Mutating a minibinder against a bacterial BFN domain

A tryptophan stood out on one strand of the target, a bacterial BFN domain-containing protein. The starting design, a 79-residue minibinder, covered this ring, paired backbones with a neighbouring strand, and met a phenylalanine-bearing loop and a leucine-rich stretch near the target's C-terminus. Every structure and binding outcome here was computed, and nothing was measured.

Target sequence: MMVEVYVAGLSLDPQTNQFVVILREKSEGKRFLPIWIGPFEANAIAIALEKIDIGRPLTHDLMKNIIEALDAKVEKVFIHSLKENTFYATIYINIDDKTLEVDSRPSDAMALALRTNSPIYVDSKLIEEAGFVEEYSAEEELTKLLQDLNPDEFKKQ

Starting design: MEGLPFRFKSYALSKEAPDGRRVYAFINGNKLDIYVQKPNGRPKLVYSLEAEFTEEDFEFFYRNFDRVVEIVLERVDER

Predicted structure:
């Protein structure tokens, strides 16, 4: 039901000025799940990934600090559904032997999980249906494809 | 990625073709991977290239992505 993943990195979509979070399976799986997010959301994730010290607690740092001040703990985050090209997530918080489930955008859940060193999961059906599988492919065919595109335009820049 | 507001060395592109298929390109460092996804199918890797890309190469590629999609689908259909 749940597949543990990690944030492998961020990519830019220059056509839409959005960013893409790349989630990879932690186990032997060769699958990854790309999630399109906005630039502010990407910045929050990038700061955690690169461990950039801004000097002040940002929103997700404050979220972490508040949870800790309440003697609570982020158990895990779970990205569980895709509806109309929107992914949905739940943050699981342990407090006083109870588990609270908090609805969240995947970007916020991941930004928090990275700061709390909490595991990130995706629904197995999500990665089965929307996941990308890395496989070997012939380089020669792509080189020829790029040459057919318009070789003179590579030179005009 | 080296953090924001750093320039990114990784790109992701996506476009739906008129026939309902979707083409994805992932450019990460020196590697370019192109996937095709049929309606209700999972994405399938169709092309992969490892090369030294400049910023100008990336800009050219994404500005011409509509044409790339056409060529990719034509080549896949010829297989």
């Amino acid at each position: 039901m749940m597949v543990e993943v990690y944030v492998a990195g961020l990519s830019l979509d220059p056509q839409t000025n959005q960013f893409v979070v790349i989630l990879r399976e932690k186990s032997e799986g060769k699958r990854f799940l790309p999630i399109w997010i906005g630039p502010f959301e990407a910045n929050a994730i990038a700061i955690a990934l690169e461990k950039i010290d801004i000097g002040r607690p940002l929103t997700h740092d404050l979220m972490k600090n508040i949870i800790e001040a309440l003697d609570a703990k982020v158990e895990k985050v779970f990205i569980h559904s895709l509806k109309e090209n929107t992914f949905y997530a739940t943050i699981y918080i342990n407090i006083d032997d109870k588990t609270l489930e908090v609805d969240s955008r995947p970007s916020d859940a991941m930004a928090l999980a990275l700061r709390t060193n909490s595991p990130i999961y995706v629904d197995s059906k999500l990665i089965e249906e929307a996941g990308f599988v890395e496989e070997y492919s012939a380089e020669e065919e792509l080189t020829k494809l790029l040459q057919d595109l318009n070789p003179d335009e590579f030179k005009k820049q | 990625m080296e953090g924001l507001p750093f320039r990114f060395k990784s790109y992701a592109l996506s476009k739906e073709a008129p026939d309902g298929r979707r083409v994805y390109a992932f450019i990460n460092g020196n590697k370019l991977d192109i996937y095709v996804q049929k309606p209700n199918g999972r994405p399938k890797l169709v092309y992969s290239l490892e090369a030294e890309f400049t910023e100008e190469d990336f800009e050219f590629f994404y500005r011409n992505f509509d044409r790339v999609v056409e060529i990719v689908l034509e080549r896949v259909d010829e297989r």

Each trial mutated the working design, the best one up to that point, and was compared with it.

In the first trial, the P43W change was predicted to hurt binding. The binder's Pro43 sat in a loop against the target's Phe132, and with tryptophan there the complex could not be modelled reliably. Proline is compact and restrains the backbone, so the substitution may have both crowded the site and relaxed the loop. It was dropped.

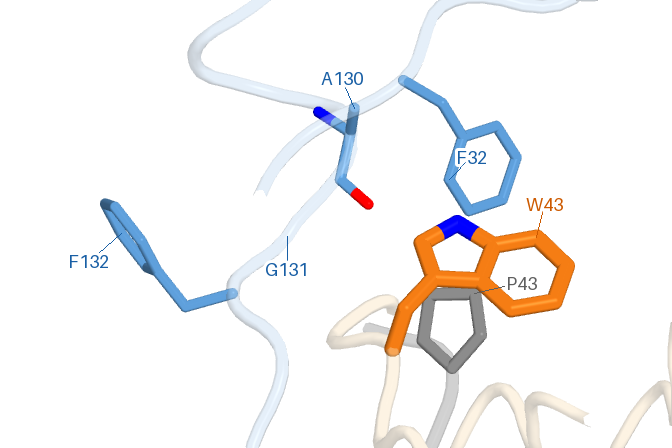
P43W near the target's Phe32, Ala130, Gly131 and Phe132, with the old side chain gray, the new one orange and target residues blue. These views use one predicted model apiece and draw its polar contacts as dashes; only those that persist from model to model count as bonds in the text.

With Y24Q, the binder's predicted hold on the target loosened. Tyr24, on the binder's second strand, had lain against the target's Trp36 and Phe132, whereas the glutamine variant had no dependable placement. A flexible amide was probably a poor substitute for a flat ring between two aromatics, and the tyrosine stayed.

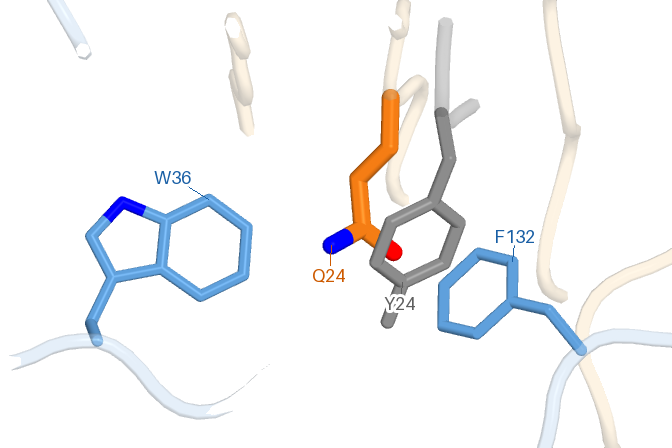
Y24Q with the target's Trp36 and Phe132.

The predicted interaction between the target and the S10F, Y62I variant was essentially unaffected. On the binder's first strand, Phe10 touched the target's Ser11 and hydrogen-bonded to Leu12 just as serine had, which made sense for a bond between backbones. In the binder's helix, Ile62 took over the tyrosine's contact with the target's Pro14. A few contacts changed elsewhere, to no net advantage, and neither mutation was kept.

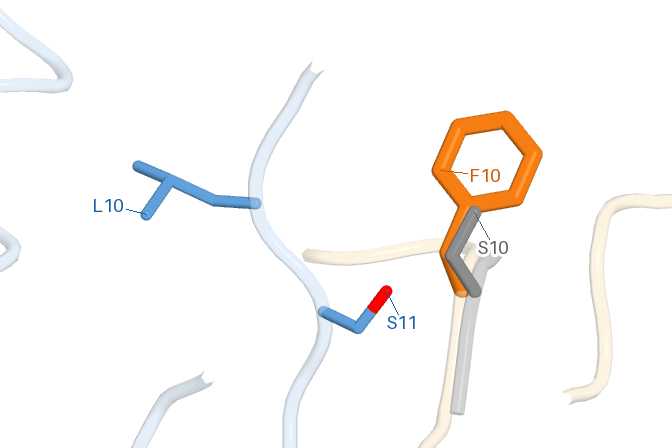
S10F beside the target's Leu10 and Ser11.

Variant Q37H, V72K showed a large loss in predicted affinity, and no trustworthy complex emerged. Gln37, on the binder's third strand, had made no consistent contact, while Val72 in its helix had rested on the target's Leu145. Putting a charge into that nonpolar contact seemed the likelier culprit, though the histidine could not be cleared. Both were discarded.

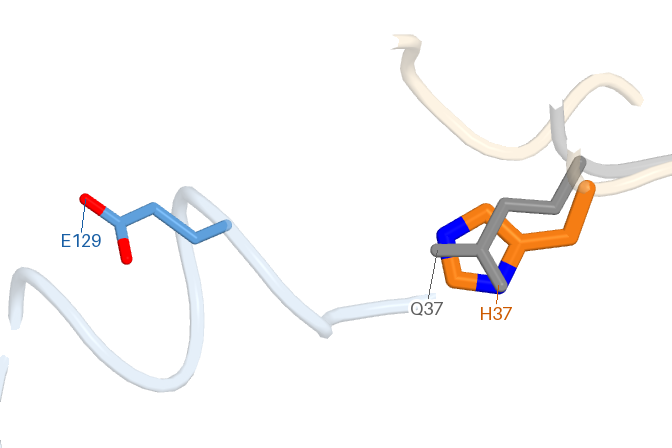
Q37H near the target's Glu129, with the variant laid onto the earlier design's pose.

In the S14K variant, predicted recognition of the target was better. Ser14, on the binder's first strand, already touched the target's Trp36, and lysine did too. Its long methylene chain could plausibly cover more of the indole, with the charge suited to an aromatic face. Elsewhere, the binder's Arg22 gained a hydrogen bond to the target's Asn85, and its Phe26 left the target's Ile22. This variant became the working design.

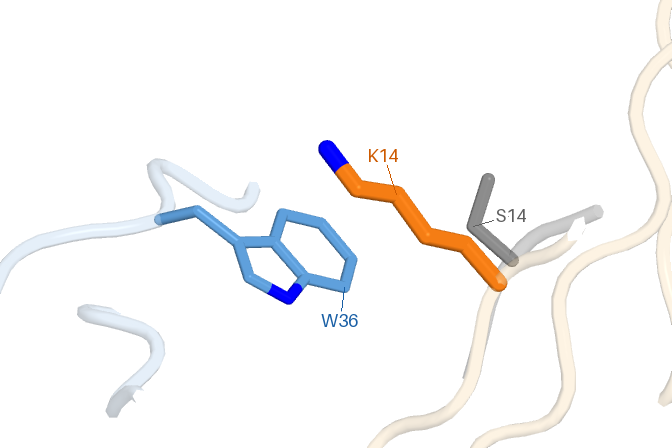
S14K with the target's Trp36.

Together, the F65S and R75Y changes hurt predicted binding. Both lay in the binder's helix. Ser65 hydrogen-bonded to the target's Gln15, where phenylalanine had simply leaned on it. Tyr75 gave up the arginine's salt bridge to the target's Asp148, instead bonding to Glu139 and touching Glu141, Leu142 and Leu145. The new contacts may not have repaid the lost charge pair and ring, and the mutations were set aside.

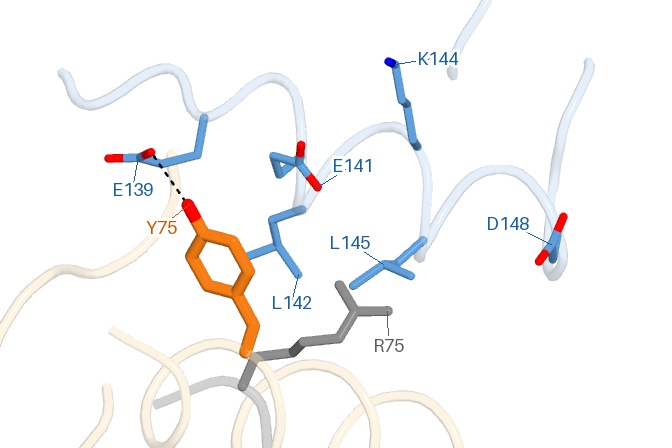
R75Y among the target's Glu139, Glu141, Leu142, Lys144, Leu145 and Asp148.

With M1F and A12N, the modelled hold on the target loosened sharply, leaving no credible arrangement of the two chains. The binder's terminal Met1 had no regular partner. Its Ala12, however, paired backbones with the target's Leu12 and tucked its methyl against Val20 and Trp36. A larger, polar asparagine probably fitted badly there, although it was not tried alone. Neither mutation was retained.

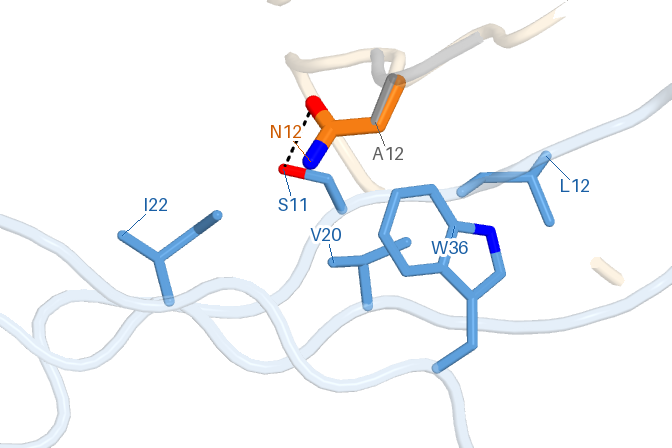
A12N with the target's Ser11, Leu12, Val20, Ile22 and Trp36.

The interaction between the target and the R42D variant was predicted to suffer. From a binder loop, Arg42 had only grazed the target's Glu128, Glu129 and Gly131, and aspartate remained at the fringe of the two glutamates. Charges act beyond touching distance, so I would suspect that a mild attraction became a repulsion. Arginine stayed.

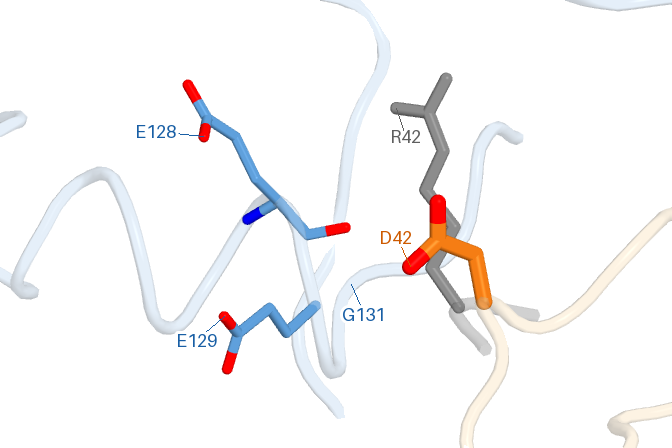
R42D near the target's Glu128, Glu129 and Gly131.

Variant P43W, this time made with Lys14 in the binder, showed a large loss in computed affinity. In this working design the binder's proline nestled against the target's Ala130, Gly131 and Phe132. Tryptophan again left the placement uncertain and was rejected, consistent with a loop that approached too closely to admit an indole.

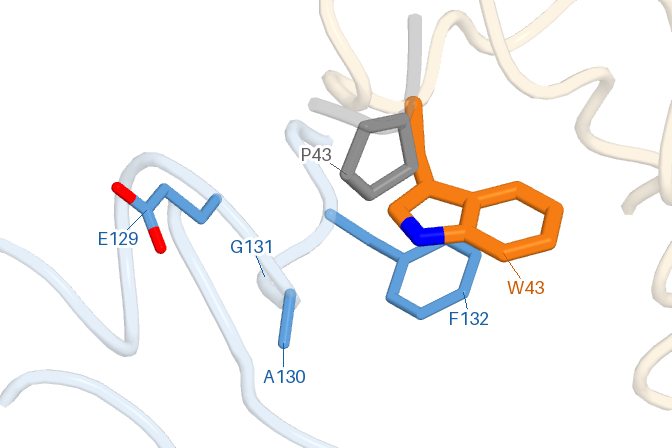
P43W with the target's Glu129, Ala130, Gly131 and Phe132.

In the P43V, A51Y variant, modelled recognition of the target was poorer. The binder's Val43 still reached the target's Ala130 and Phe132 but missed Gly131. In another binder loop, Ala51 had brushed the target's Gln157, and tyrosine found no lasting partner. Since even a small replacement accompanied a loss, proline's shape may have mattered as well as its size, though the tyrosine could have contributed. Both were left behind.

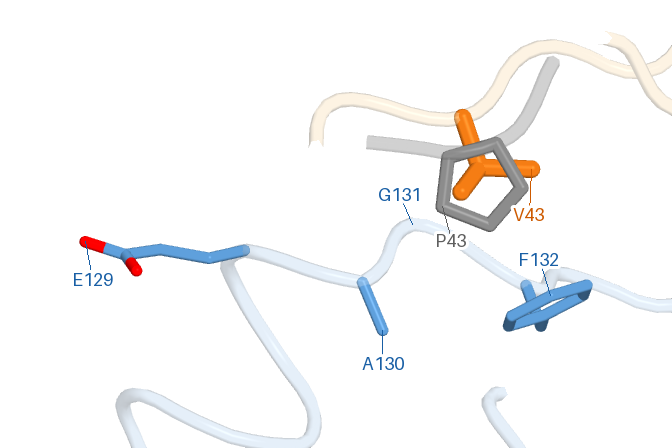
P43V with the target's Glu129, Ala130, Gly131 and Phe132.

The combined F60E and F65W changes were roughly neutral for predicted binding. In the binder's helix, Phe60 had touched the target's Asn150, Glu153 and Phe154, whereas glutamate lay against Lys155 and Lys156, plausible company for an acid. The binder's Trp65 preserved the contact with the target's Gln15. The pose shifted, and the binder's Tyr47 traded the target's Leu142 and Leu145 for Leu146, Leu149 and Phe154. One set of contacts had apparently replaced another of similar worth, and the working design stood.

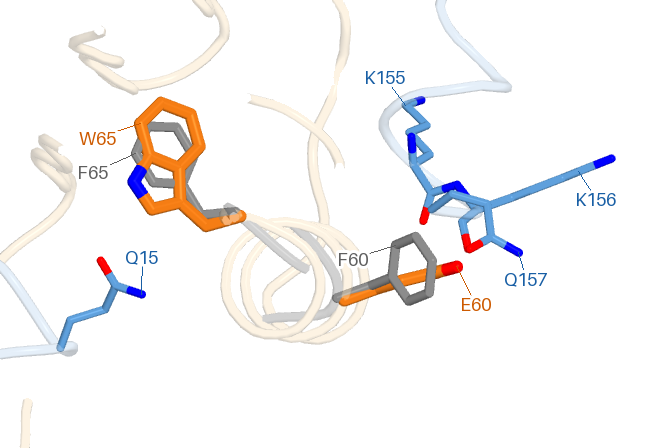
F60E and F65W with the target's Gln15, Lys155, Lys156 and Gln157, the old binder laid onto the new pose.

With R42F and R79K, the predicted hold on the target loosened greatly. The binder's Phe42 settled against the target's Glu129 but, like aspartate earlier, offered no positive charge to that acidic patch. At the binder's C-terminus, Arg79 had formed a salt bridge with the target's Glu141, which lysine scarcely reached. The binder's helix also lost contact with the target's Leu145, Leu146 and Glu153. Either substitution could have been responsible, and both arginines were kept.

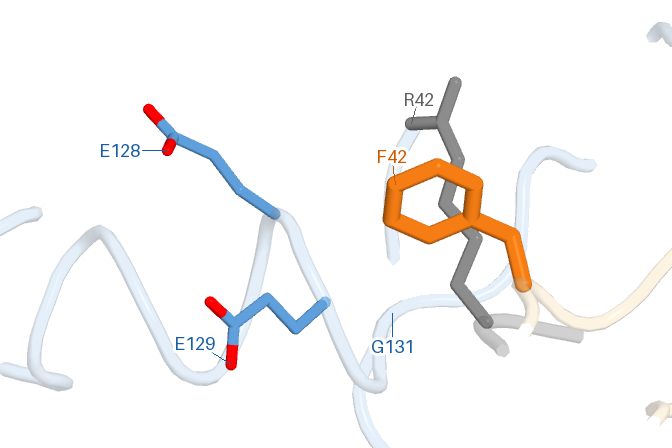
R42F near the target's Glu128, Glu129 and Gly131.

The modelled interaction between the target and the K14R, D57E variant benefited. The binder's Arg14 stayed on the target's Trp36, where a flat guanidinium group might stack better than lysine's amine. In the binder's helix, Asp57 had skimmed the target's Glu153 and Lys156, and glutamate made no persistent contact. The binder's Phe58 picked up the target's Pro14, but its Asp33 came close to the like-charged Glu134 of the target. The contacts did not clearly account for the gain. Both mutations entered the working design.

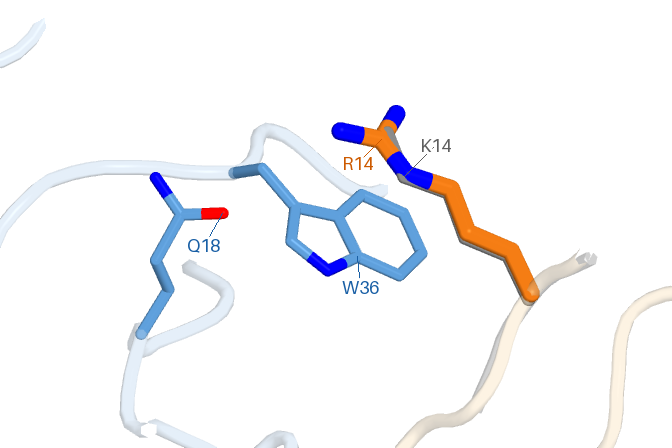
K14R with the target's Gln18 and Trp36.

Variant K44V, L49R showed a gain in predicted affinity. Both positions lay on the binder's fourth strand. Lys44 had been without a steady partner, and valine only just reached the target's Leu142. Leu49 had rested on the target's Leu142 and Leu146, whereas arginine hydrogen-bonded to the backbone of Gln147 and Leu149 and lay against Pro151. The pose shifted, bringing the binder's Leu32 and Ile34 against the target's Phe154. Arginine, a good donor to exposed carbonyls, may have pinned this loop and helped seat the phenylalanine, though valine's share was unknown. Both were carried forward.

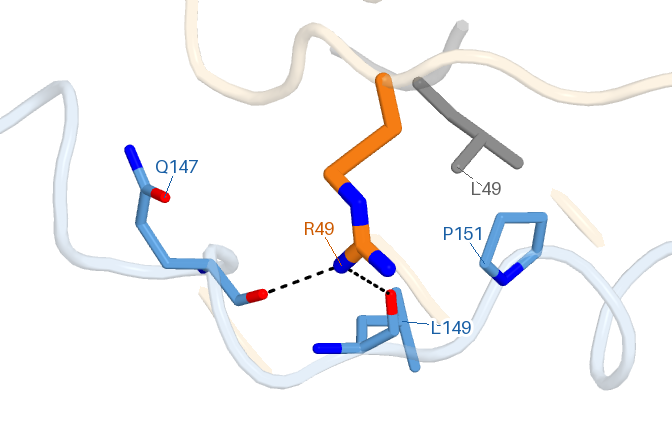
L49R with the target's Gln147, Leu149 and Pro151, the old binder laid onto the new pose.

In the Y35F, R67A variant, predicted recognition of the target was much poorer. Tyr35, on the binder's third strand, had touched the target's Phe32, Phe132 and Val133 and hydrogen-bonded to the Val133 backbone. Phenylalanine, lacking the hydroxyl, lost that bond and the Phe32 contact. In the binder's helix, Ala67 gave up arginine's faint contact with the target's Lys156 and Gln157. The pose moved, and the binder's Leu32, Ile34 and Tyr47 all parted from the target's Phe154. The hydroxyl looked like an anchor, but the pair could not prove it, and neither mutation was adopted.

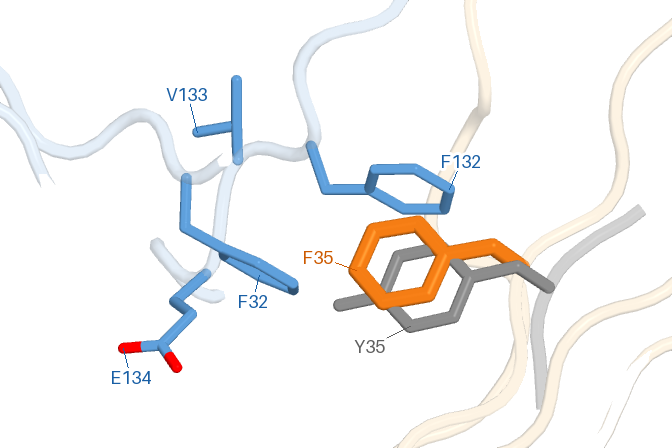
Y35F with the target's Phe32, Phe132, Val133 and Glu134.

The E57D change, a reversion, was predicted to hurt binding. By now the binder's Glu57 lay along the target's Lys155 and formed a salt bridge with it. Aspartate kept the bridge but lost the packing and sat near the target's Asp152, another negative charge. The binder's Leu32, Ile34 and Tyr47 again came off the target's Phe154. In this pose, glutamate's extra methylene seemed to put the charge in a better place, and it stayed.

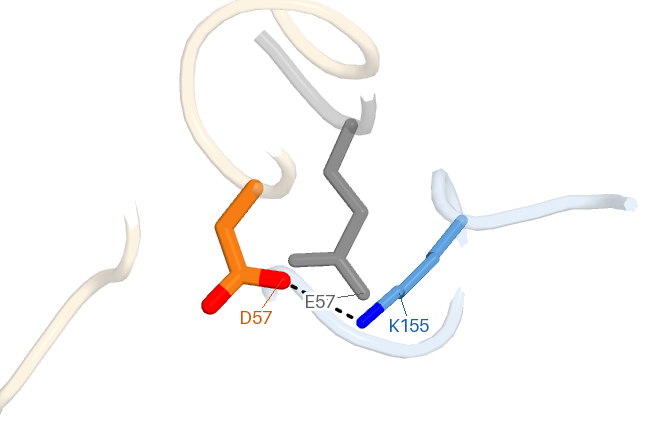
E57D with the target's Lys155.

With Y11I and F60E, the computed hold on the target loosened. Tyr11, on the binder's first strand, had spanned the target's Leu12 and Pro14, and isoleucine reached only the proline. The binder's Phe60 now lay along the target's Lys155, Lys156 and Gln157, while glutamate hardly met Lys155. New contacts elsewhere, including a salt bridge from the binder's Arg75 to the target's Glu153, evidently did not compensate. F60E had been tolerated earlier with another partner mutation and pose, so the cause could have been the isoleucine or the altered setting. Both were dropped.

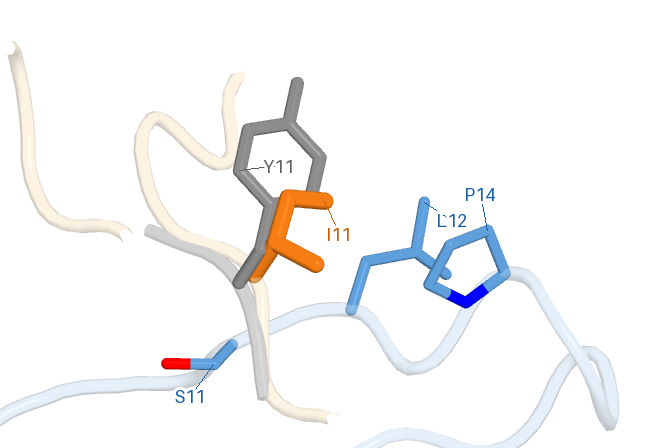
Y11I with the target's Ser11, Leu12 and Pro14.

The predicted interaction between the target and the Y24F variant suffered. The binder's Phe24 still touched the target's Trp36 and Phe132, but its Leu32 and Ile34 lost the target's Phe154, and its Ser10 lost the target's Ser11. The tyrosine had shown no hydrogen bond to the target, so the local contacts left the result unexplained. With glutamine also disfavored, both ring and hydroxyl appeared useful, and tyrosine remained.

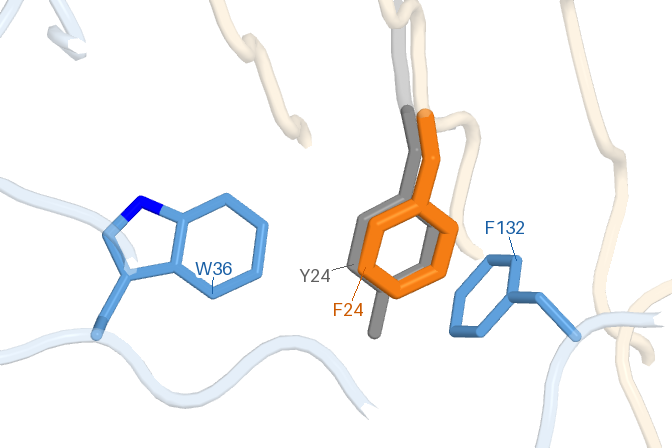
Y24F with the target's Trp36 and Phe132.

The best design overall was the one produced by the K44V, L49R trial. It differed from the start by S14R, K44V, L49R and D57E, had a confidently modelled interface, and was predicted to bind far better.

Final design: MEGLPFRFKSYALRKEAPDGRRVYAFINGNKLDIYVQKPNGRPVLVYSREAEFTEEEFEFFYRNFDRVVEIVLERVDER

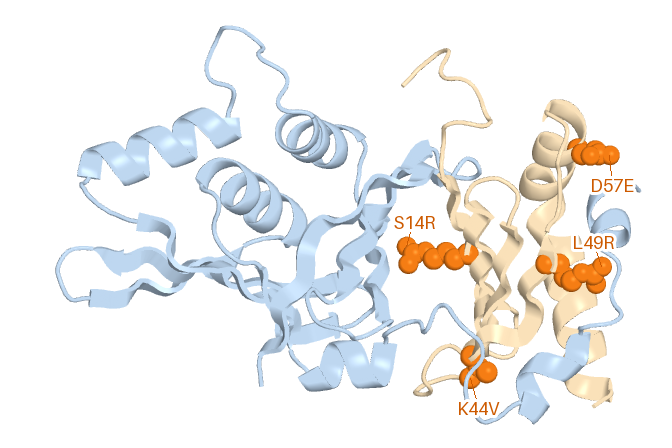
The whole final complex, with the target pale blue, the binder pale orange and the side chains that differ from the start as orange spheres.

Around the target's Trp36, the predictions favored a long, positive side chain at binder position 14 and tyrosine at 24. They probably also favored a small residue at 12, where the binder paired backbones with the target's Leu12. Against the target's Phe132 loop they favored proline at 43 and, less certainly, a tyrosine at 35 able to bond to the Val133 backbone. Arginine at binder position 42 suited the target's nearby glutamates.

Toward the target's C-terminus, the favored arrangement surrounded Phe154 with the binder's Leu32, Ile34, Tyr47, Phe61, Val68, Ile71 and Val72. Beside this nonpolar cluster, the binder's Arg49 bonded to the target's backbone, its Glu57 paired with the target's Lys155, and its Arg75 paired with the target's Asp148. Several of these preferences rested on paired mutations or on contacts alone. The predictions argued against bulk at binder position 43, an acid at 42, a shorter acid at 57 and removal of the tyrosine hydroxyls, and tentatively against polar or charged groups at 12 and 72.